The target was the type II toxin-antitoxin system HicB family antitoxin from Francisella noatunensis.

Target sequence: MKFRYKLQKDTNDSFLVTFPDIPEACTVIEKLEDLNNEATDALISAFDFYIESNMEIPCYKGKSSDVIFLSTNIALKVLLHNEFISSNIKKVDVFLT

Starting nanobody, numbered sequentially along the chain: QVQLQESGGGLVQPGGSLRLSCAASGSVFGGNLMGWYRQTPGNQRELVATIFITGHRKYADSLKGRFTISRENAENTVYLQMNSLKPEDTAIYYCKYTELPRGGDPYDYWGQGTQVTVSS

A model of the two together, with the target as the first chain:
């Protein structure tokens, strides 16, 4: 499970990290060596927002090389949440048709 | 179009405190991050603090422990509490609002700036 990111200059000494598919996940870093850890923290914070709001977490399946990979534990949490949301959406659609 | 309204700057003695406010208004569509930057004459703007819609916060490494950023998402308002102020904190403080559209590029809006002066 992966999420594409963009990195752009914020100041001379900082960079803005954004995720086009999940705009709630963003952060600022002062060192490029911090990218993976800080971007992962930003994703986790956004996932909590999606989970509490009962929203499906948008995952990226394209071929960009600029991606953050989730650990197995976090990826499992996201997959289980999205499966729960998908199952509830399908039940609602059946009742409304 | 987003408009930013900053307030709370002024003159303070060393060791004092100030609280800056910035309210975003206009065509605000669930802004995703707000922050504070500062600038002294002849230098580029530098990061002070950023806060995200999720409540996640980032501070410049040099400013840890003295400044606190907070946010009211329903009001699109950000605050900067500045404690233990030093003469080195004298600068124009700018509010930034960054729109983060889904599938699009970030877009920045800047305030006019508010002067903070720390002097004996």
């Amino acid at each position: 499970m992966k999420f594409r990111y963009k990195l752009q200059k914020d100041t001379n000494d900082s960079f803005l990290v954004t995720f086009p598919d999940i705009p709630e996940a963003c952060t600022v870093i002062e060192k490029l060596e911090d990218l993976n850890n800080e971007a992962t923290d930003a994703l986790i914070s956004a996932f909590d927002f999606y989970i509490e709001s009962n929203m499906e977490i948008p995952c990226y399946k394209g071929k960009s090389s600029d991606v953050i990979f989730l650990s197995t534990n976090i990826a499992l949490k996201v997959l289980l949440h999205n499966e729960f949301i998908s199952s509830n959406i399908k039940k609602v659609d059946v009742f409304l048709t | 179009q987003v408009q930013l309204q900053e307030s709370g700057g002024g003159l303070v003695q060393p060791g004092g405190s100030l609280r800056l406010s910035c309210a975003a208004s206009g065509s605000v569509f669930g802004g995703n991050l707000m922050g504070w930057y500062r600038q002294t004459p002849g230098n580029q703007r530098e990061l002070v603090a950023t806060i995200f819609i999720t409540g996640h916060r980032k501070y410049a490494d040099s400013l840890k422990g003295r400044f606190t950023i907070s946010r009211e998402n329903a009001e699109n308002t950000v605050y900067l509490q500045m404690n233990s102020l030093k003469p080195e904190d004298t600068a124009i403080y700018y509010c930034k609002y960054t729109e983060l559209p889904r599938g699009g590029d970030p877009y920045d809006y800047w305030g006019q700036g508010t002067q903070v002066t720390v002097s004996s």

All structures and binding effects described here were predicted by computation, and none was measured in a laboratory.

Step 1 made T54E in the binder's CDR2 and R102Y in its CDR3, and the design scored below the parent, here the starting nanobody. Arg102 had formed a salt bridge with target Glu24, hydrogen-bonded to Tyr50 and the Asp21 backbone, and rested against Pro23. Tyr102 offered only a backbone hydrogen bond to target Gln8. Glu54 lost threonine's contact with target Glu24, so both changes plausibly suited this acidic patch poorly.

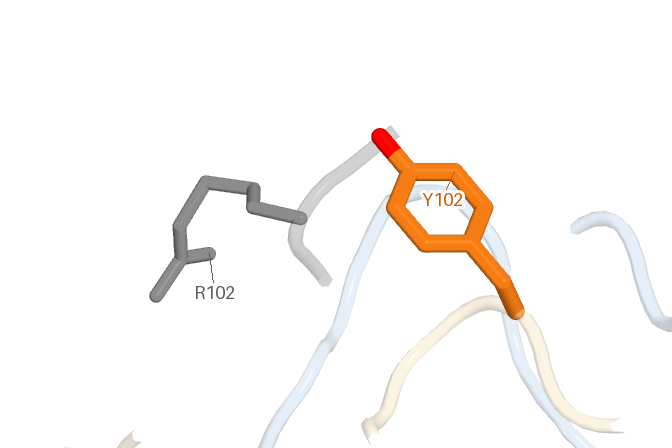
R102Y with the old binder laid onto the new pose, the old side chain gray and the new orange; target residues, blue elsewhere, are too distant to be drawn. Throughout, dashed lines are the polar contacts of just the one model drawn; the text follows the consensus of the predictions, so the two can differ.

Step 2, F52I in CDR2 with L100F in CDR3, scored level with the parent and was not kept. Ile52 stayed on target Cys26 while exchanging Thr27 for Glu24 and Ala25, and Phe100 added target Pro23. Binder Arg102 lost its salt bridge, so gains and losses may have cancelled.

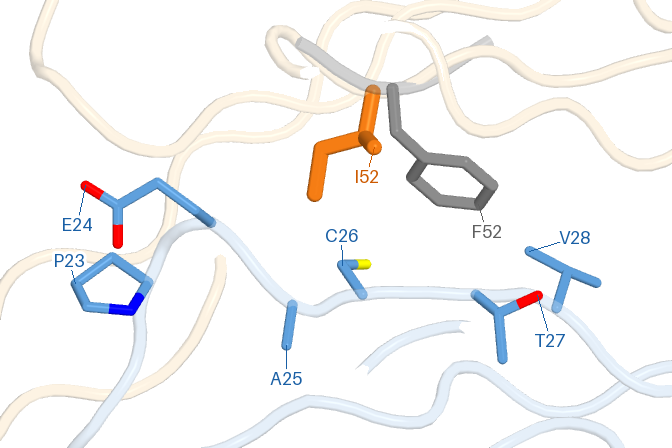
F52I beside target residues Pro23 through Val28.

Step 3 combined F52Y and R102K and was predicted to bind worse. Tyr52 gained a hydrogen bond to the backbone of target Pro23, but Lys102 made no lasting contact. Lysine keeps arginine's charge without its broad, hydrogen-bonding guanidinium group, which suggests that charge alone was insufficient here, although the tyrosine may also have contributed.

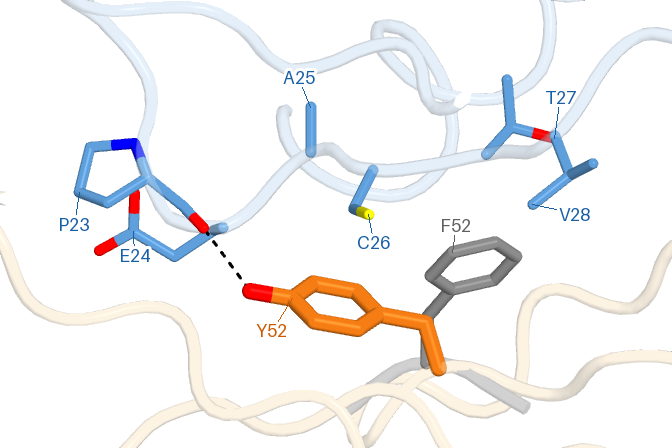
F52Y with the target stretch from Pro23 to Val28.

With T54S and R102Y, step 4 underperformed in silico. Of arginine's target partners, Tyr102 retained only Pro23. Ser54, lacking threonine's methyl group, lost target Glu24 and merely grazed Ser45. Every replacement of Arg102 had now accompanied a setback, though always alongside a second change.

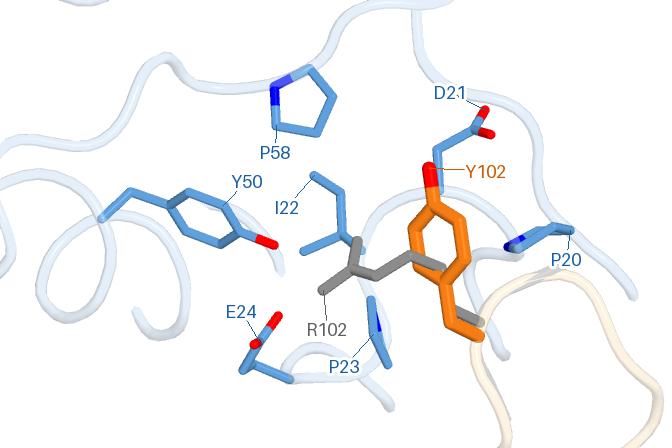
R102Y among target Asp21, Pro23, Glu24 and Tyr50.

Step 5 introduced K96N and G103S in CDR3 and scored far below the parent. Lys96 had formed a salt bridge with target Asp10, and Gly103 had bonded backbone to backbone with target Pro20. The new complex could not be modelled reliably, so the loss of that charge pair is only a possible explanation.

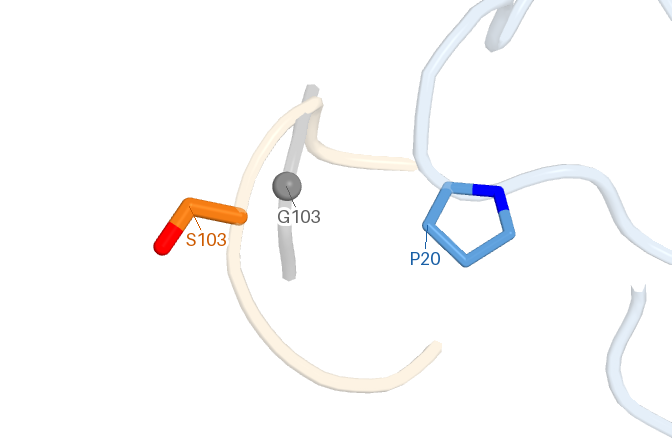
G103S near target Pro20.

Step 6, T54A with G103M, was predicted to bind worse than the parent. The small Ala54 only brushed target Ser45 and Phe49, and Met103 lost the backbone bond to target Pro20. Neighbouring Arg102 also released the backbone of target Asp21, suggesting that both binder loops sat less snugly.

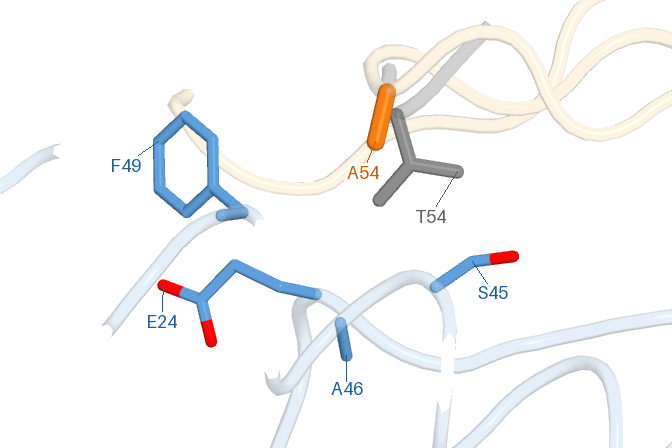
T54A facing target Glu24, Ser45, Ala46 and Phe49.

In step 7, the CDR1 change L33M outperformed the parent in silico and was carried forward. Leucine had rested on target Cys26, whereas methionine reached Leu16 on a target strand. Its longer, unbranched side chain probably adapted better to this hydrophobic surface. Because the change came alone, the gain can be assigned to it.

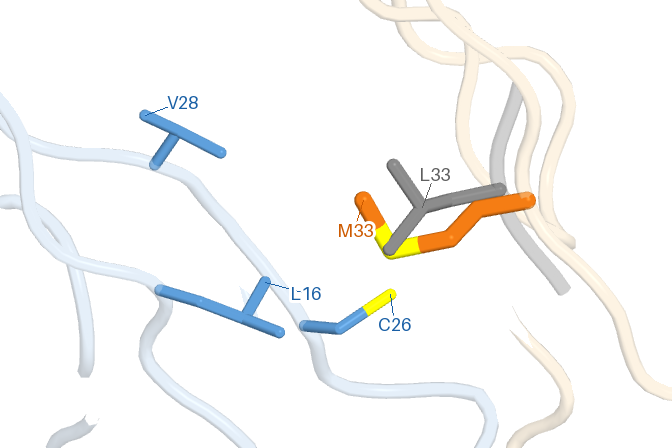
L33M with target Leu16, Cys26 and Val28.

Step 8 made I53Y in CDR2 and scored below the new parent. Isoleucine had lain against target Glu24, while tyrosine lost that contact and only skimmed target Phe49. The aromatic ring may have been too bulky to occupy the same place.

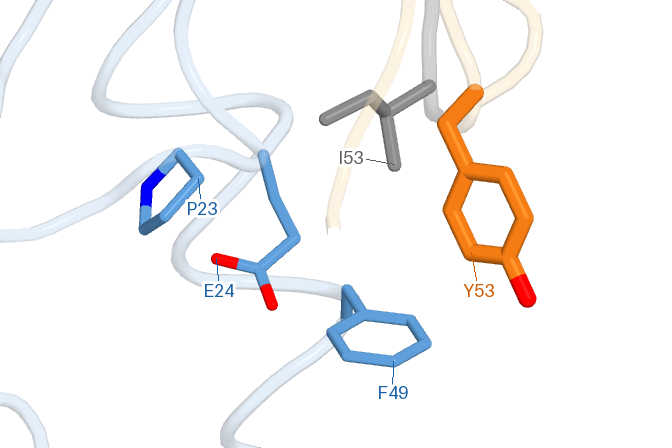
I53Y near target Pro23, Glu24 and Phe49.

Step 9 paired G31T in CDR1 with H56Q in CDR2; the design was predicted to bind better and became the parent. Neither original residue had held a stable contact. Thr31 now lay against target Pro23 and Glu24 and hydrogen-bonded to the latter, while Gln56 lightly touched target Cys26, Asp41, Ala42 and Ser45. Threonine's methyl and hydroxyl groups offer the more obvious explanation, but the changes were not tested separately.

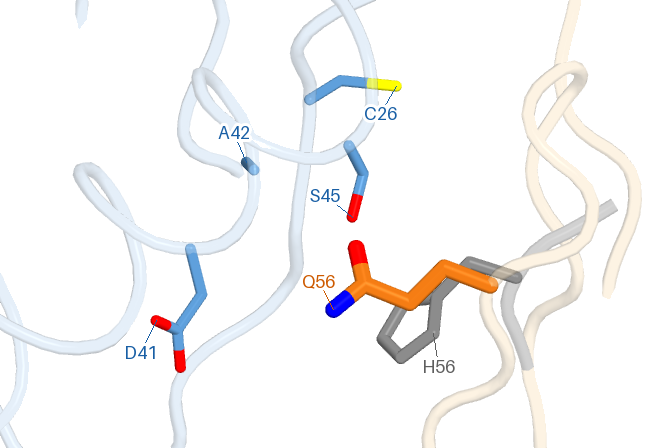
H56Q beside target Cys26, Asp41, Ala42 and Ser45.

Step 10, P101W and P106E in CDR3, matched the parent in silico and was set aside. Trp101 remained as peripheral as proline. Glu106 replaced packing on target Gln8, Leu16 and Thr18 with hydrogen bonds to Gln8 and Thr18 and a salt bridge to Lys6. Binder Asp105 lost its own bridge to that lysine, so one acid apparently just substituted for another.

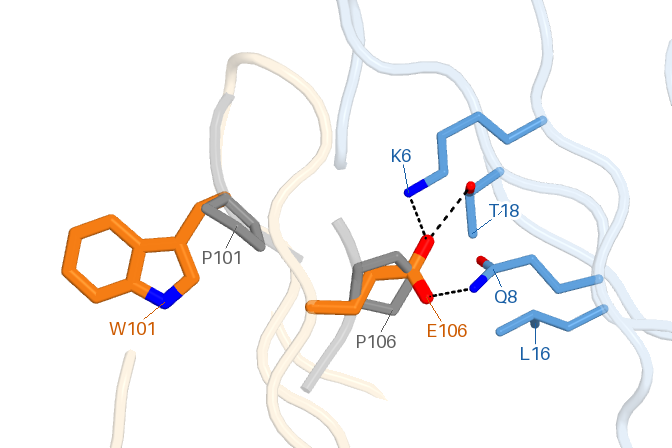
P106E and P101W with target Lys6, Gln8, Leu16 and Thr18.

The CDR3 change D108E, in step 11, was predicted to bind about as well as the parent and was not retained. Aspartate had made no persistent contact. The longer glutamate sat near the similarly charged target Asp10, with no evident penalty.

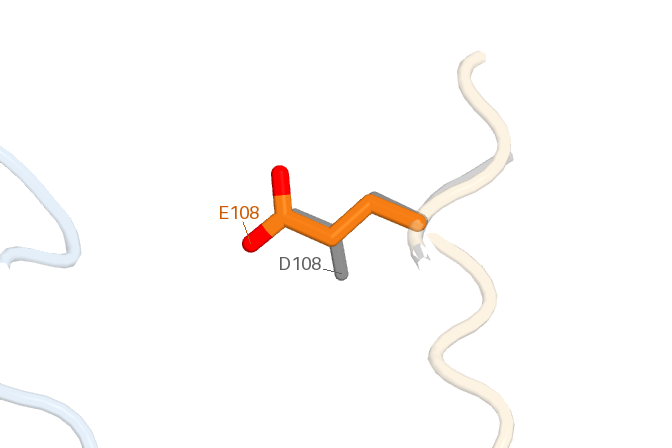
D108E, with no target residue near enough to draw.

Step 12 brought T54M and D105E and underperformed in silico. Glu105 preserved the salt bridge to target Lys6, while Met54 kept target Glu24 and Phe49 but lost Ser45. Target Glu24 also lost its hydrogen bond from binder Thr31 and its contact with binder Ile53. The long methionine may have crowded this site, though the pairing leaves the cause open.

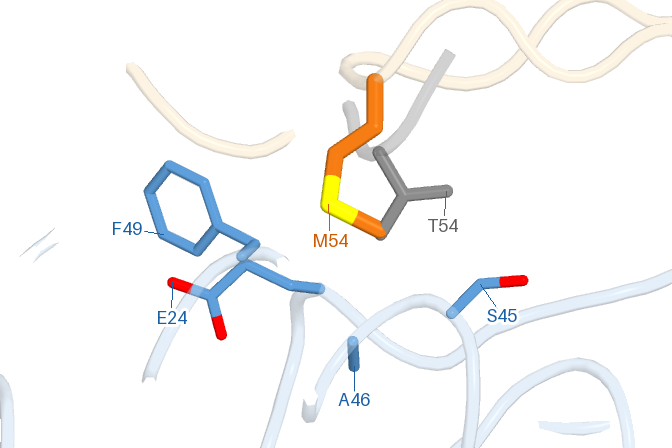
T54M among target Glu24, Ser45, Ala46 and Phe49.

Step 13, Y107I in CDR3, scored on a par with the parent, which stayed in place. Neither side chain engaged the target steadily, which probably explains the indifference.

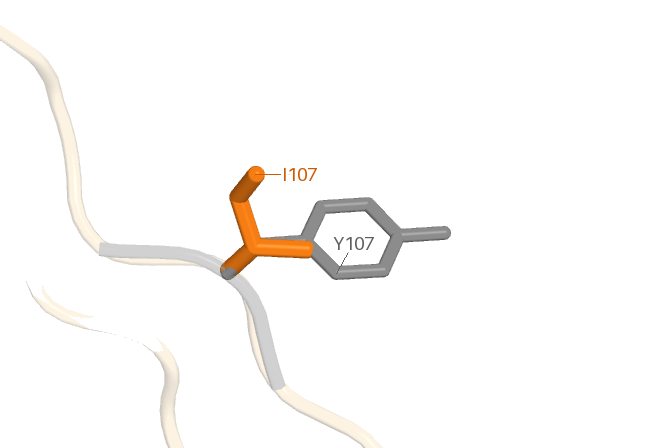
Y107I, with no target residue within drawing distance.

In step 14, I53S left predicted binding about the same and was not adopted. Serine traded isoleucine's packing on target Glu24 for a hydrogen bond to that residue's backbone. Compared with the tyrosine of step 8, this suggests that staying in touch with Glu24 mattered more here than hydrophobicity.

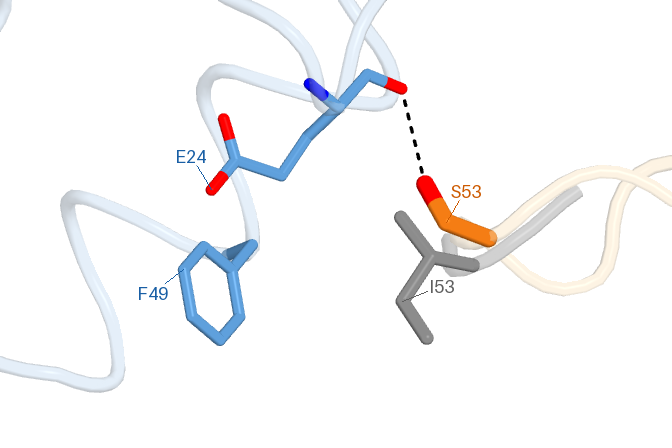
I53S beside target Glu24 and Phe49.

Step 15 joined L100F to D105Q and was predicted to bind far worse. Phe100 kept target Cys26 and added Thr18, but neutral Gln105 lost the salt bridge to target Lys6, and binder Thr31 came away from target Glu24. L100F had been tolerated in a different combination in step 2, so suspicion falls on the missing charge. Unlike in step 10, no other acid took over.

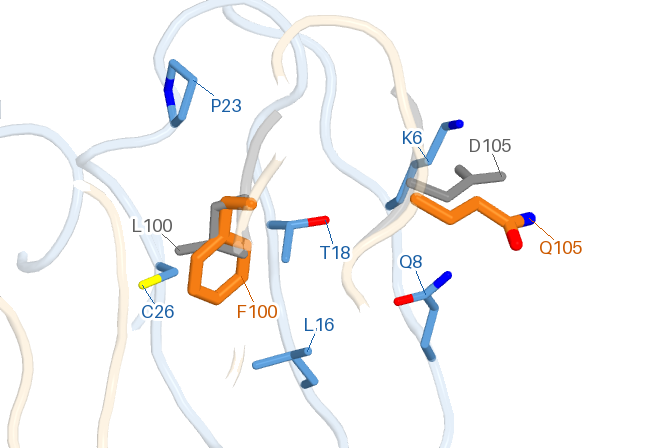
L100F and D105Q with target Lys6, Gln8, Thr18 and Cys26.

Step 16 made F52T and T54V, scored above the parent and replaced it. Thr52 kept target Cys26 but gave up Thr27. Val54 met target Glu24, Ser45 and Phe49 as threonine had, with a similar shape but a nonpolar surface that may better suit Phe49. In the binder framework, Gln44 shifted its hydrogen bond to the backbone of target Asn12, and the Arg45 backbone bonded to target Thr11. The nanobody may have settled differently, and neither change can be credited alone.

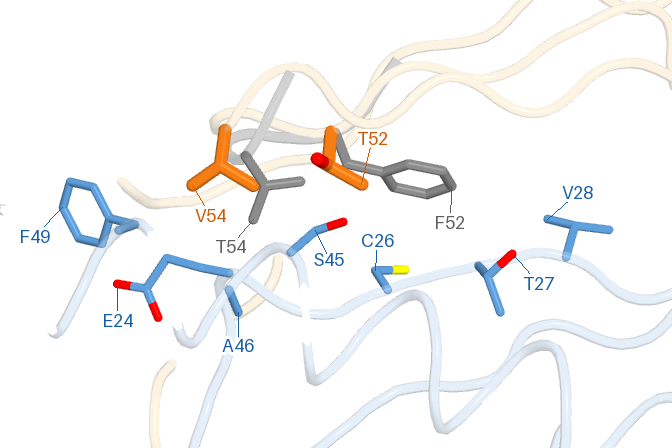
T54V and F52T with target Glu24, Cys26, Thr27, Ser45 and Phe49.

Step 17, K58E in CDR2 with G103S, underperformed this parent in silico. Lys58 had formed a salt bridge with target Glu38. Glu58 hydrogen-bonded to target Thr27 but placed a negative charge near Glu38, and Ser103 lost the backbone bond to target Pro20. Repulsion, the lost bond or both could account for the result.

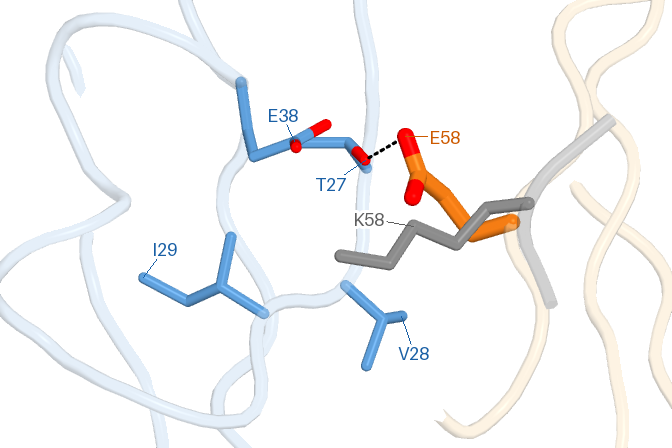
K58E near target Thr27, Val28, Ile29 and Glu38.

With G103L and G104E in CDR3, step 18 scored about the same as the parent and was not kept. Leu103 preserved the backbone bond to target Pro20 and added packing against Pro20 and Asp21, while Glu104 found no stable partner. Glycine was therefore not required for that bond.

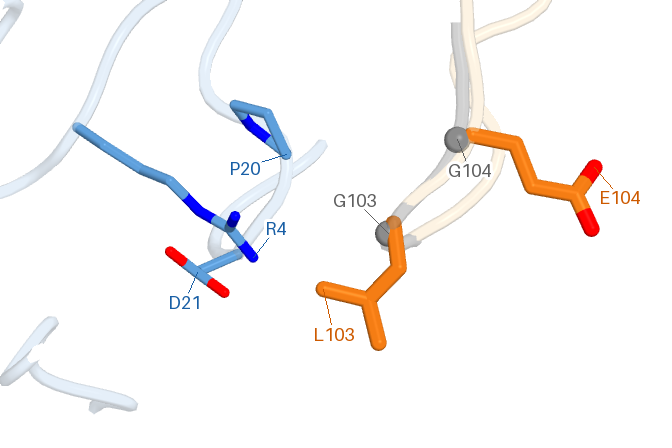
G103L and G104E with target Arg4, Pro20 and Asp21.

Step 19, P106S, was level with the parent in silico and did not replace it. Serine exchanged proline's packing on target Gln8, Leu16 and Thr18 for a hydrogen bond to Gln8. As in step 10, polar bonding seemed to compensate for the lost ring.

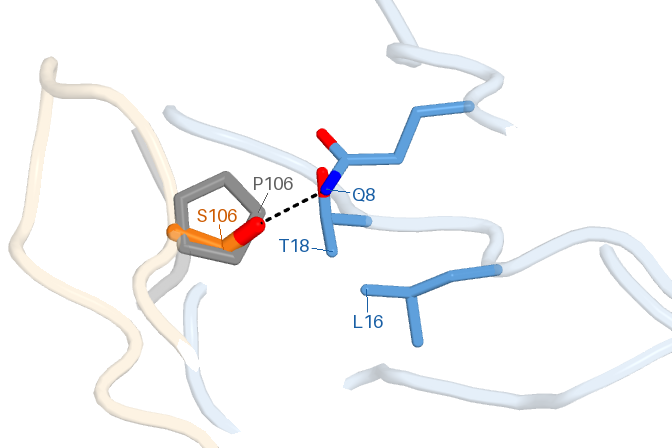
P106S beside target Gln8, Leu16 and Thr18.

The best design overall came from step 16. It carried G31T, L33M, F52T, T54V and H56Q, had a confidently modelled interface, and was predicted to bind far better than the starting nanobody.

Final sequence: QVQLQESGGGLVQPGGSLRLSCAASGSVFGTNMMGWYRQTPGNQRELVATITIVGQRKYADSLKGRFTISRENAENTVYLQMNSLKPEDTAIYYCKYTELPRGGDPYDYWGQGTQVTVSS

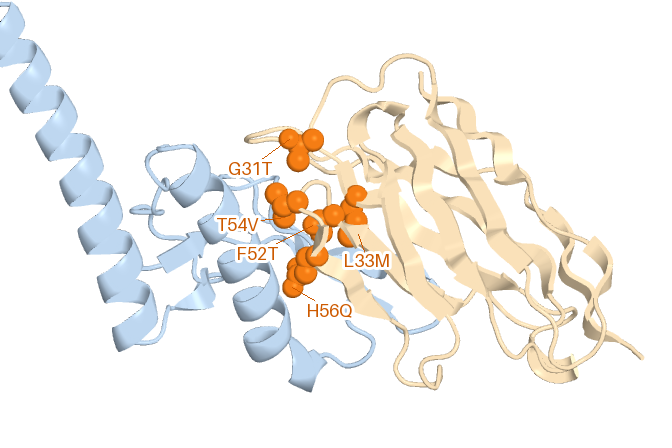
The whole final complex, with the target pale blue, the binder pale orange and side chains that differ from the start as orange spheres.

For this target, the predictions favor a binder with complementary charges: Lys58 for target Glu38, Lys96 for target Asp10, Arg102 for the target patch of Asp21, Glu24 and Tyr50, and an acid at 105 or 106 for target Lys6. They also favor a residue at binder position 103 that preserves the backbone bond to target Pro20, as glycine and leucine did. These preferences are inferred from paired changes. Framework residues Tyr37, Gln44 and Arg45 contacted target Asp10 through Asn12, but were never varied.

The predicted gains came from CDR1 and CDR2. They favor a flexible methionine at binder position 33, threonine at 31 together with glutamine at 56, and compact, branched threonine and valine at 52 and 54. Binder position 53 accepted isoleucine or serine against target Glu24, while 101, 104, 107 and 108 tolerated the changes tried without benefit. The predictions argue against tyrosine at 53 and against removing or reversing the paired charges. Less certainly, they disfavor glutamate, methionine, serine or alanine at 54, and serine or methionine at 103.